A binder for this site has to satisfy two kinds of surface at once. The target, a META domain-containing protein from Aliagarivorans, presents a greasy patch of aromatic and small nonpolar side chains, and charged residues of both signs stand close around it. Apolar groups were needed to cover the patch, while polar groups near its rim had to find partners or stay in water. The binder was a minibinder of 81 residues.

The target sequence was: MSNIARFLSISAAFLLGACASTQDSHADLDSSRWYMTGEHYRIADIALPAFTLEKQGDDYKIAGTTGCNEFFASAAVSGDKLTVTTPLAMTRKACGEMSYQIELEFTQALEEGLTLVDGQWQLSNGAVMARVPSSN

Work began from this binder: QSLEDRFKNLPEKMRKFMESFLEEAEKYLKGLPEEKREAYAKSFAAMLESYADNGGGFSDDFFDFDFDPDNFEDYFYFRNQ

The predicted pose of the binder on its target:
């Protein structure tokens, strides 16, 4: 049995078990993709943060990039607030100075929570995450 | 498609990385206080699913590193809240 199969067998309680039973109005966030707009930092040719939300039972998987490193966690949405509910797991790539600054501010804002305003996530530092339009 | 099936279809370099990662993640989780294990495991699971779905993460240079599984913490960390 491969290490992957062993891990999945051991960790079944850790991964998922959820039957998708949608009874709430947050179905429009499932499989949603979000990107930071360029108005806050106004820097050409620098990758900006982006993430996806995937519904998993009552919670969401949040995964994305800070523009430099990748990050992964669980999140909850309550009212207009998105909060990460587990520690951010992150890659440890070396960043350029500005990318590192953006990464620090973005991850700090994630941990403080994002607020949904007019269909966009507002970060505590003033930056905005816009939705990538879905097909259909 | 099950998570196991998605892992079987990964490129060999990515699959070997994920196998080494899973072994070290299990050791890391067993070293945590029991009350923290579920939260950290959920973050690991989010990472695993994302790599299985994206075939190597969000960056196409992710596997340019000379990954050494004996030094897992050189490549990944958790931000504490």
């Amino acid at each position: 049995m491969s290490n992957i199969a062993r891990f999945l067998s051991i960790s079944a309680a850790f991964l998922l078990g959820a039957c998708a039973s949608t009874q709430d109005s947050h179905a429009d966030l499932d499989s949603s993709r979000w990107y930071m707009t360029g108005e806050h930092y106004r820097i050409a040719d620098i990758a900006l943060p982006a993430f996806t939300l995937e519904k998993q039972g009552d919670d969401y998987k949040i995964a994305g990039t800070t523009g430099c490193n990748e990050f992964f966690a669980s999140a909850a949405v309550s009212g207009d607030k998105l909060t990460v509910t587990t520690p951010l797991a992150m890659t440890r790539k070396a960043c350029g100075e500005m990318s590192y600054q953006i990464e620090l501010e973005f991850t700090q804002a994630l941990e403080e929570g994002l607020t949904l305003v007019d269909g966009q996530w507002q970060l505590s530092n003033g930056a905005v995450m816009a939705r990538v339009p879905s097909s259909n | 498609q099950s998570l196991e099936d998605r892992f079987k279809n990964l490129p060999e370099k990515m699959r070997k990385f994920m196998e080494s990662f899973l072994e070290e993640a299990e050791k890391y989780l067993k070293g945590l206080p029991e009350e923290k294990r579920e939260a950290y495991a959920k973050s690991f699971a989010a990472m695993l699913e994302s790599y299985a779905d994206n075939g190597g993460g969000f960056s196409d240079d992710f596997f340019d590193f000379d990954f050494d599984p004996d030094n897992f913490e050189d490549y990944f960390y958790f931000r504490n809240q």

No laboratory measurement stands behind these notes: the structures were modelled, and every effect was called from a structure prediction model's score for the interface.

In the starting model, the binder's third helix lay across target Phe72, Ala73, Lys61, Thr86 and Pro87. A long loop followed, approaching Glu70, Thr91 and Lys93. The C-terminal strand and tail then ran beside target residues Leu88 to Arg92, pairing backbone to backbone, with binder Arg79 reaching target Glu111. The starting design was the first current lead.

### Variant 1: Phe62Trp

This mutation exchanged one aromatic residue for a larger one in the binder's long loop. The modelled interface was essentially unchanged, and the starting design stayed the current lead. Phe62 had rested against target Thr91; Trp62 gave that up and only grazed target Glu70. Binder Phe58 also shifted its contact from Glu70 to target Thr52. The contact at Thr91 was probably a minor one, since losing it cost so little.

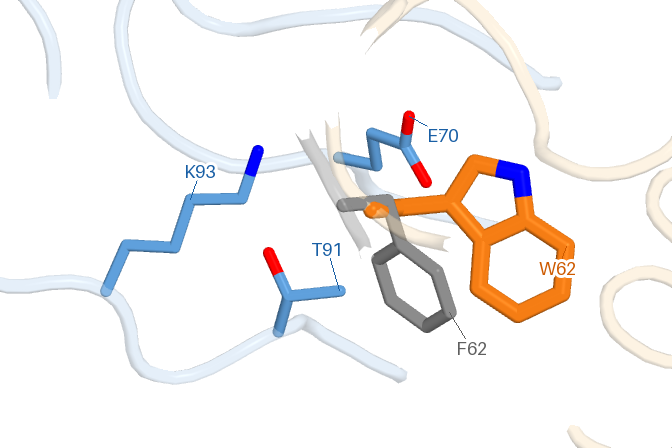
Phe62Trp in close-up, with the old side chain in gray, the new one in orange, and target residues Glu70, Thr91 and Lys93 in blue. Dashes in these pictures mark polar contacts in a single prediction; the description keeps to bonds found in a majority of the models.

### Variant 2: Ala39Lys

Here a small, neutral residue near the start of the third helix became a long, positively charged one. The modelled interface held level, so the lead did not change. Ala39 had touched target Thr86, and Lys39 still did. Elsewhere, binder Phe62 lost its contact with Thr91. The likely reading is that this position has room for a longer, charged chain.

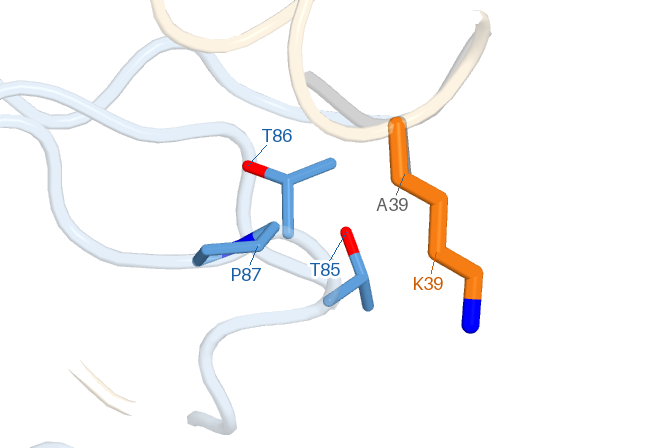
Ala39Lys beside target residues Thr85, Thr86 and Pro87.

### Variant 3: Asp61Glu

The mutation kept the negative charge in the binder's loop but lengthened the side chain. Again the modelled interface neither gained nor lost appreciably, and the starting design remained the current lead. Asp61 had formed a salt bridge with target Lys93; Glu61 held no lasting contact with the target. Binder Phe58 also let go of Glu70. It can be inferred that the salt bridge to Lys93 added little to the prediction.

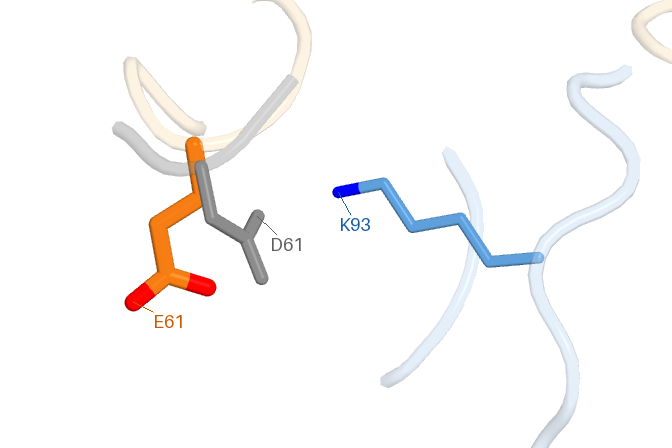
Asp61Glu, drawn with target residue Lys93.

### Variant 4: Leu3Val

This was a trim from one aliphatic residue to a smaller one in the binder's first helix, away from the main contact surface. The modelled interface stayed about where it was, and the lead was kept. Leu3 had made no stable contact with the target, and Val3 merely came near target Leu8. With so little at stake on either side of the change, a flat result was unsurprising.

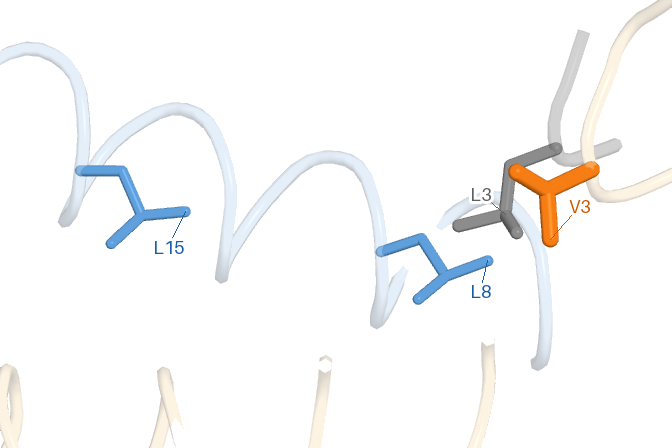
Leu3Val near target residues Leu8 and Leu15.

### Variant 5: Leu22Phe, Asp53Ser and Tyr77Ala

Three mutations were made together: a larger apolar residue in the second helix, removal of a negative charge in the third, and removal of an aromatic side chain in the strand. The modelled interface deteriorated, and the starting design was retained. Phe22 gained contacts with target Ile4 and Phe7, and binder Leu48 gained one with target Leu8. Against that, Ser53 lost the salt bridge Asp53 had made with target Lys61. Ala77 kept the backbone pairing with target Met90 and a contact with Arg92, but no longer covered Met90. The losses at 53 and 77 may both have mattered; this variant cannot separate them.

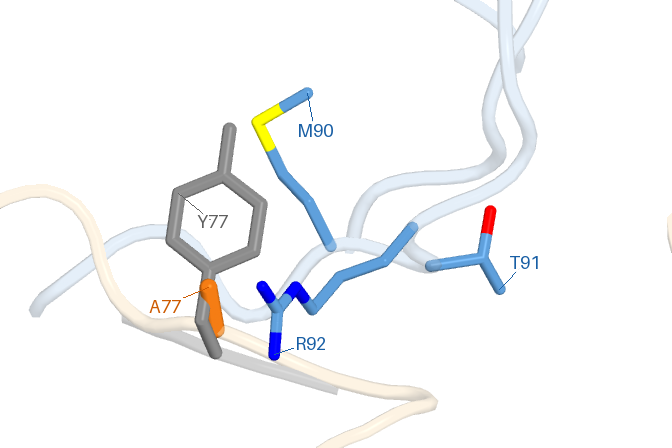
Tyr77Ala beside target residues Met90, Thr91 and Arg92.

### Variant 6: Tyr40Phe

This mutation removed a single hydroxyl from an aromatic residue on the third helix. The modelled interface deteriorated, and the current lead stood. Both Tyr40 and Phe40 lay against target Pro87, so the direct contact survived. Binder Phe58 lost its contact with Glu70, some distance away. The listed contacts do not explain the drop: Tyr40 had shown no hydrogen bond to the target that Phe40 could have lost.

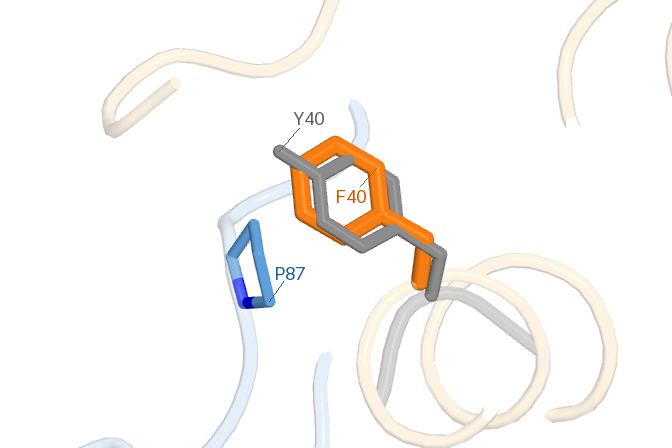
Tyr40Phe against target residue Pro87.

### Variant 7: Glu19Asp, Asn80Lys and Gln81Pro

These mutations shortened an acid in the second helix, placed a positive charge in the C-terminal tail, and replaced the last residue with proline. Taken together, they left the modelled interface roughly level, and the starting design continued as the lead. Asp19 gained a hydrogen bond from its backbone to target Asn3. Lys80, like Asn80, only skirted target Glu111. Pro81 lost the side-chain hydrogen bond that Gln81 had made to the backbone of Thr86, along with its contact with Glu111, but touched Thr86 and Pro87 instead. New contacts also appeared from binder Leu3 and Glu4 to target Ile4, and from Leu22 to Asn3. Gains and losses may have offset one another, though the individual effects remain unknown.

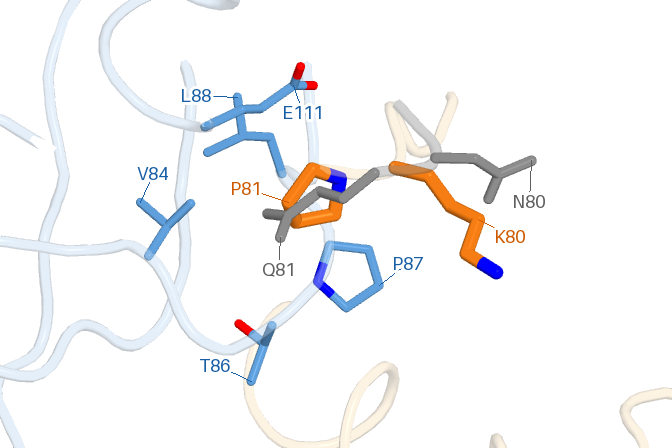
Gln81Pro and Asn80Lys with target residues Val84, Thr86, Pro87, Leu88 and Glu111.

### Variant 8: Ala45Met, Glu49Gln and Tyr51His

All three mutations fell on the third helix: a larger apolar residue at 45, a neutral amide in place of an acid at 49, and a smaller, more polar ring at 51. The modelled interface deteriorated severely, and the variant was set aside. The model gave no trustworthy placement for it, so its new contacts could not be read. In the lead, Glu49 had made a salt bridge with target Lys61 and a hydrogen bond to Gln56, while Tyr51 covered Phe72 and bonded to Glu70. Loss of the charge facing Lys61 is a plausible contributor, but the blame cannot be divided among the three.

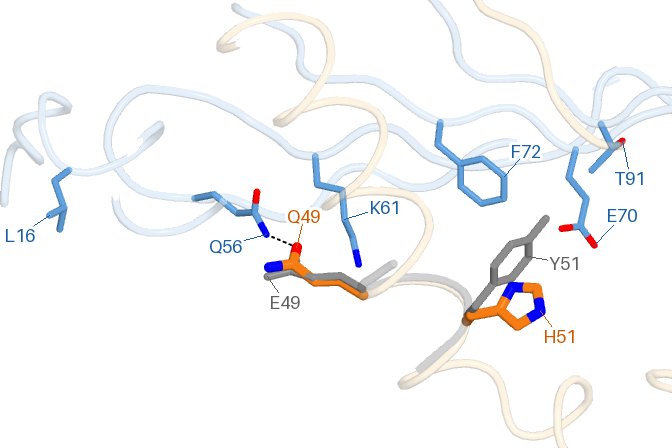
Glu49Gln and Tyr51His with target residues Leu16, Gln56, Lys61, Glu70, Phe72 and Thr91.

### Variant 9: Ala46Leu, Phe78Tyr and Arg79Tyr

This set enlarged a small residue on the third helix, added a hydroxyl to a strand phenylalanine, and replaced the neighboring arginine with a neutral aromatic. The modelled interface collapsed to a far poorer prediction, leaving the starting design in place. No reliable pose emerged from which to list new contacts. Before the change, Ala46 had touched target Lys61, Phe72 and Ala73; Phe78 had covered Pro87 and Ala89; and Arg79 had made a salt bridge with Glu111 while contacting Leu88, Met90 and Thr107. Tyrosine cannot replace arginine's positive charge opposite Glu111, which probably hurt, although the other two mutations may have contributed.

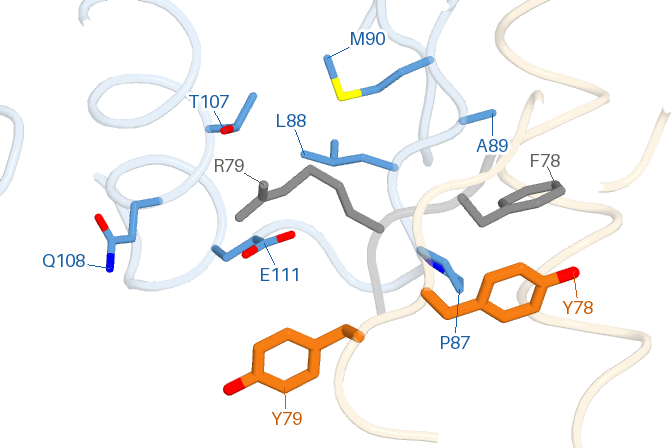
Arg79Tyr and Phe78Tyr, laid onto the earlier design's pose, with target residues Pro87, Leu88, Ala89, Met90, Thr107, Gln108 and Glu111.

### Variant 10: Glu4Asn

The mutation replaced a negative charge with a neutral amide in the binder's first helix. The modelled interface showed no meaningful change, and the lead was not replaced. Neither Glu4 nor Asn4 kept a stable contact with the target. The charge at this position therefore seems to have had little bearing on the prediction.

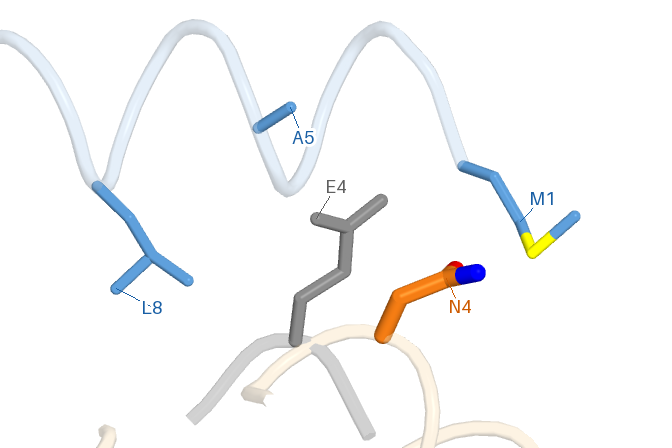
Glu4Asn near target residues Met1, Ala5 and Leu8.

### Variant 11: Phe76Arg

A strand aromatic gave way to a long, positively charged side chain. The modelled interface deteriorated sharply, and the current lead remained the starting design. Phe76 had lain against target Thr91; for Arg76 the model offered no dependable position. As this was a single mutation, the loss belongs to position 76. The likeliest reason is that a charged chain could not take over the apolar aromatic's role.

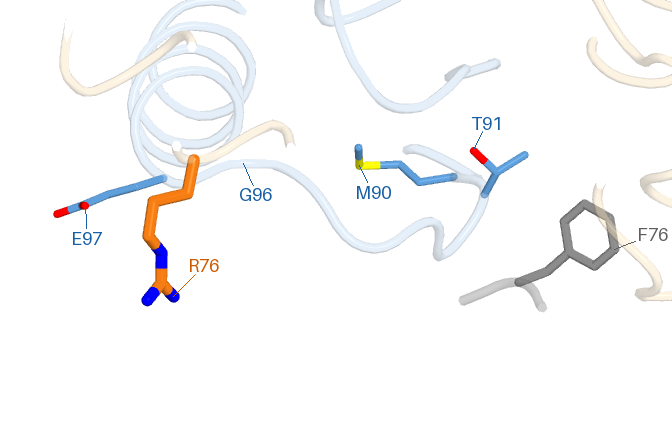
Phe76Arg, laid onto the earlier design's pose, with target residues Met90, Thr91, Gly96 and Glu97.

### Variant 12: Ser43Ala

Only the hydroxyl was removed, from a residue midway along the third helix. The modelled interface deteriorated, so the mutation was not carried forward. Ser43 had made side-chain hydrogen bonds to target Thr86 and to the backbone of Pro87. Ala43 lost both and came only loosely near Phe72, Thr86, Pro87 and Ala89. New contacts from binder Glu4 to target Ile4 and from Leu29 to Phe7 did not make up the difference. Alanine's inability to form those hydrogen bonds is the probable cause.

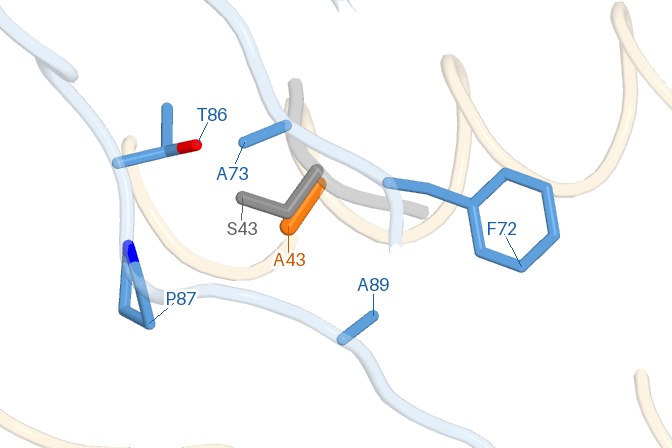
Ser43Ala with target residues Phe72, Ala73, Thr86, Pro87 and Ala89.

### Variant 13: Tyr75Phe

This mutation took a hydroxyl from an aromatic residue just before the binder's strand. The modelled interface was practically unaltered, and the starting design was still the current lead. Tyr75 had paired with target Arg92 through backbone hydrogen bonding, and Phe75 did the same. Since the side chain was not part of that pairing, its hydroxyl was probably dispensable.

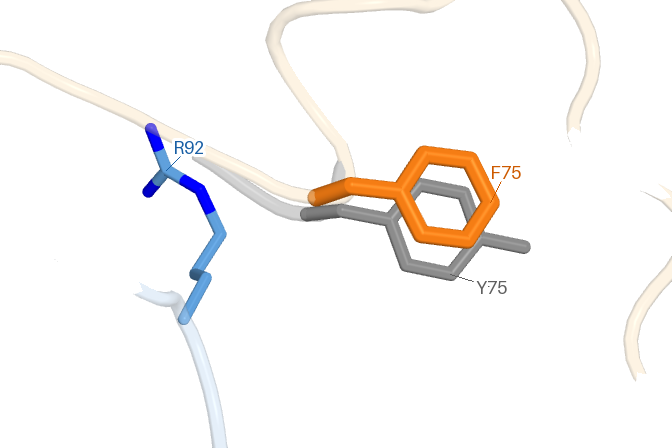
Tyr75Phe beside target residue Arg92.

### Variant 14: Ser43Thr

Position 43 was tested again, this time keeping the hydroxyl and adding a methyl group. The modelled interface improved, and the Ser43Thr design became the current lead. Thr43 preserved the side-chain hydrogen bonds to target Thr86 and the backbone of Pro87, and added a contact with Ala89. Binder Asn80 gained a hydrogen bond to Glu111, while binder Ala46 lost its contact with Phe72. The extra methyl probably helped by covering more apolar surface without giving up the polar contacts.

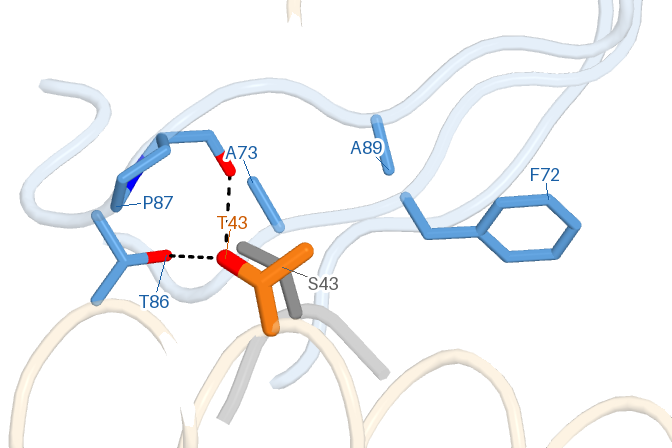
Ser43Thr with target residues Phe72, Ala73, Thr86, Pro87 and Ala89.

### Variant 15: Tyr51Phe

On top of Ser43Thr, this mutation removed the hydroxyl from the aromatic residue at 51 on the third helix. The modelled interface improved again, and Tyr51Phe was carried forward. Tyr51 had hydrogen-bonded to target Glu70 and covered Phe72; Phe51 gave up the bond but kept the Phe72 contact. Binder Phe58 moved as well, gaining Phe72 while losing Ala63, Gly64 and its backbone hydrogen bond to Glu70. A purely apolar ring may suit the surface at Phe72 better, enough to outweigh the lost hydrogen bonds.

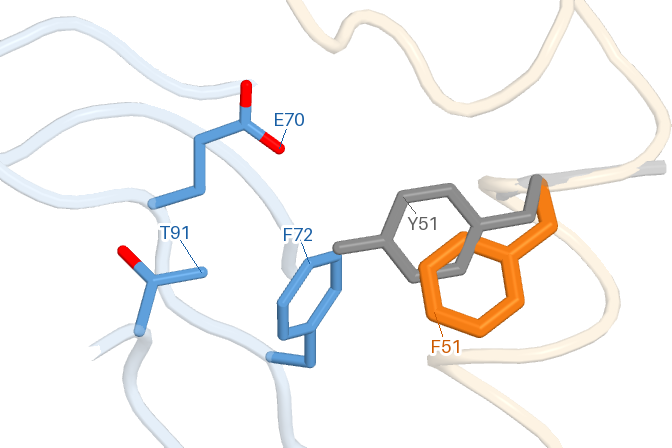
Tyr51Phe with target residues Glu70, Phe72 and Thr91.

### Variant 16: Leu22Ile, Ala45Lys and Ala46Val

Three mutations were added to the current lead: an aliphatic swap in the second helix, a positive charge at 45 on the third, and a slightly larger apolar residue at 46. The modelled interface improved, and all three were carried forward. Ile22, like Leu22, made no stable target contact, and Lys45 came only loosely near target Gln56. Val46 kept the contacts Ala46 had with Lys61 and Ala73 and added Phe72. That added apolar contact may have helped, but the mutations were not tested apart.

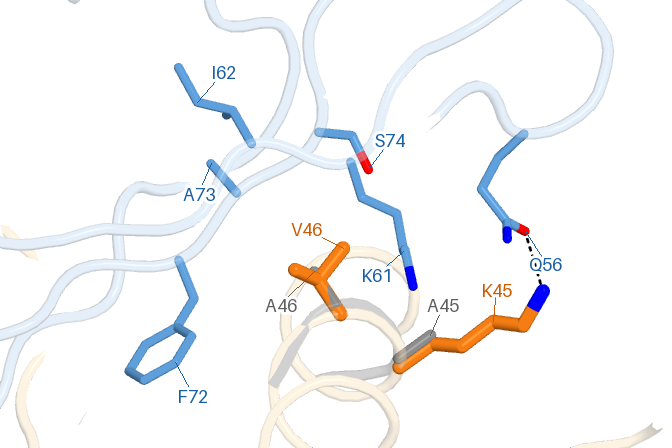
Ala46Val and Ala45Lys with target residues Gln56, Lys61, Ile62, Phe72, Ala73 and Ser74.

### Variant 17: Ser59Phe

A small polar loop residue was replaced with a large aromatic one. The modelled interface stayed level, and the lead from the previous variant was kept. Ser59 had only grazed target Lys93, and Phe59 found no lasting contact at all. Added apolar bulk probably brings little where it does not meet the target.

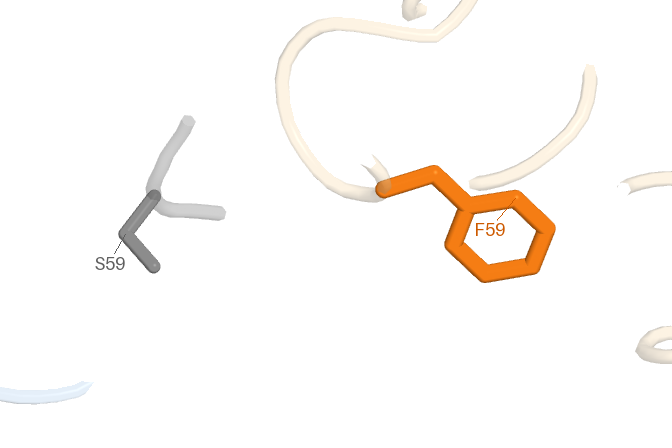
Ser59Phe, with the old binder laid onto the new pose and no target residue close enough to be drawn.

### Variant 18: Ser50Thr, Phe58Pro and Ser59Phe

This combination added a methyl group on the third helix, replaced a loop aromatic with proline, and placed phenylalanine at 59 again. The modelled interface was neither clearly better nor clearly worse, so the current lead was unchanged. Thr50 kept Ser50's contact with target Phe72. Pro58 lost the contact Phe58 had made with Glu70, while Phe59 now touched both Glu70 and Phe72. Binder Arg79 also gained a packing contact with Glu111. Phe59 may have stood in for the missing Phe58, which would fit the level result.

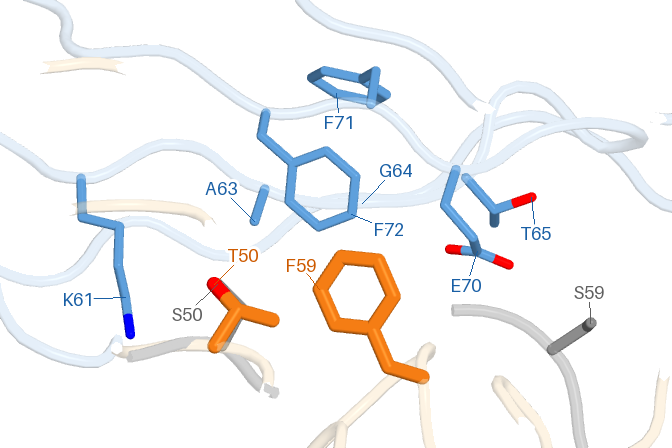
Ser59Phe and Ser50Thr, with the old binder laid onto the new pose, beside target residues Lys61, Ala63, Gly64, Thr65, Glu70, Phe71 and Phe72.

### The final lead

The best design overall was the one reached with Leu22Ile, Ala45Lys and Ala46Val, which also carried Ser43Thr and Tyr51Phe. Its modelled interface was far better than that of the starting design, and its predicted pose was confident.

The final binder sequence was: QSLEDRFKNLPEKMRKFMESFIEEAEKYLKGLPEEKREAYAKTFKVMLESFADNGGGFSDDFFDFDFDPDNFEDYFYFRNQ

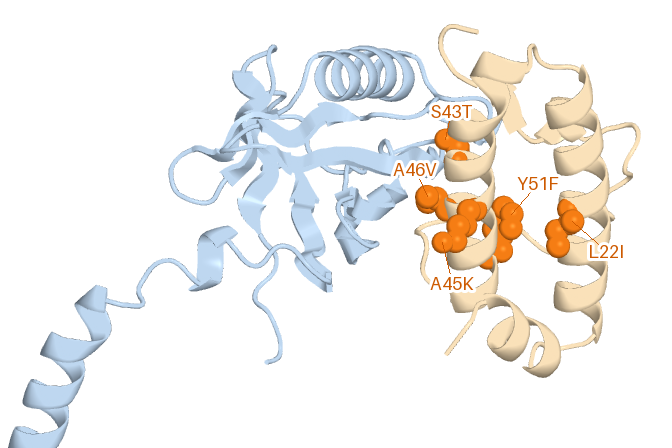
The whole final complex, with the target in pale blue, the binder in pale orange, and the side chains that differ from the start as orange spheres.

### What this target wants from a binder

The predictions favor a third helix that is apolar where it meets target Phe72 and selectively polar at the edges. Position 43 gave the clearest lesson: it wants a hydroxyl for Thr86 and the backbone of Pro87, and threonine's additional methyl was better still. At 51, phenylalanine was favored over tyrosine. Valine at 46 is a reasonable choice beside Lys61, Phe72 and Ala73, though its benefit was never isolated. Tyrosine is the safer choice at 40, for reasons the contacts leave open.

Along the strand, position 76 should stay aromatic and apolar; arginine there was strongly disfavored. Keeping Phe78 against Pro87 and Ala89, Arg79 opposite Glu111, and Glu49 opposite Lys61 is also prudent, although changes at these positions were tested only in groups. Tyr77 deserves the same caution. At 75, the backbone pairing with Arg92 seems to matter more than the tyrosine hydroxyl.

The loop at 58 to 62 appears more forgiving. Neither the salt bridge from Asp61 to Lys93 nor the contact from Phe62 to Thr91 was needed to hold the prediction level, and neither appears in the final model. Extra aromatic bulk at 59 brought no gain. What the predictions most clearly warn against is removing the hydroxyl at 43 or putting a positive charge at 76.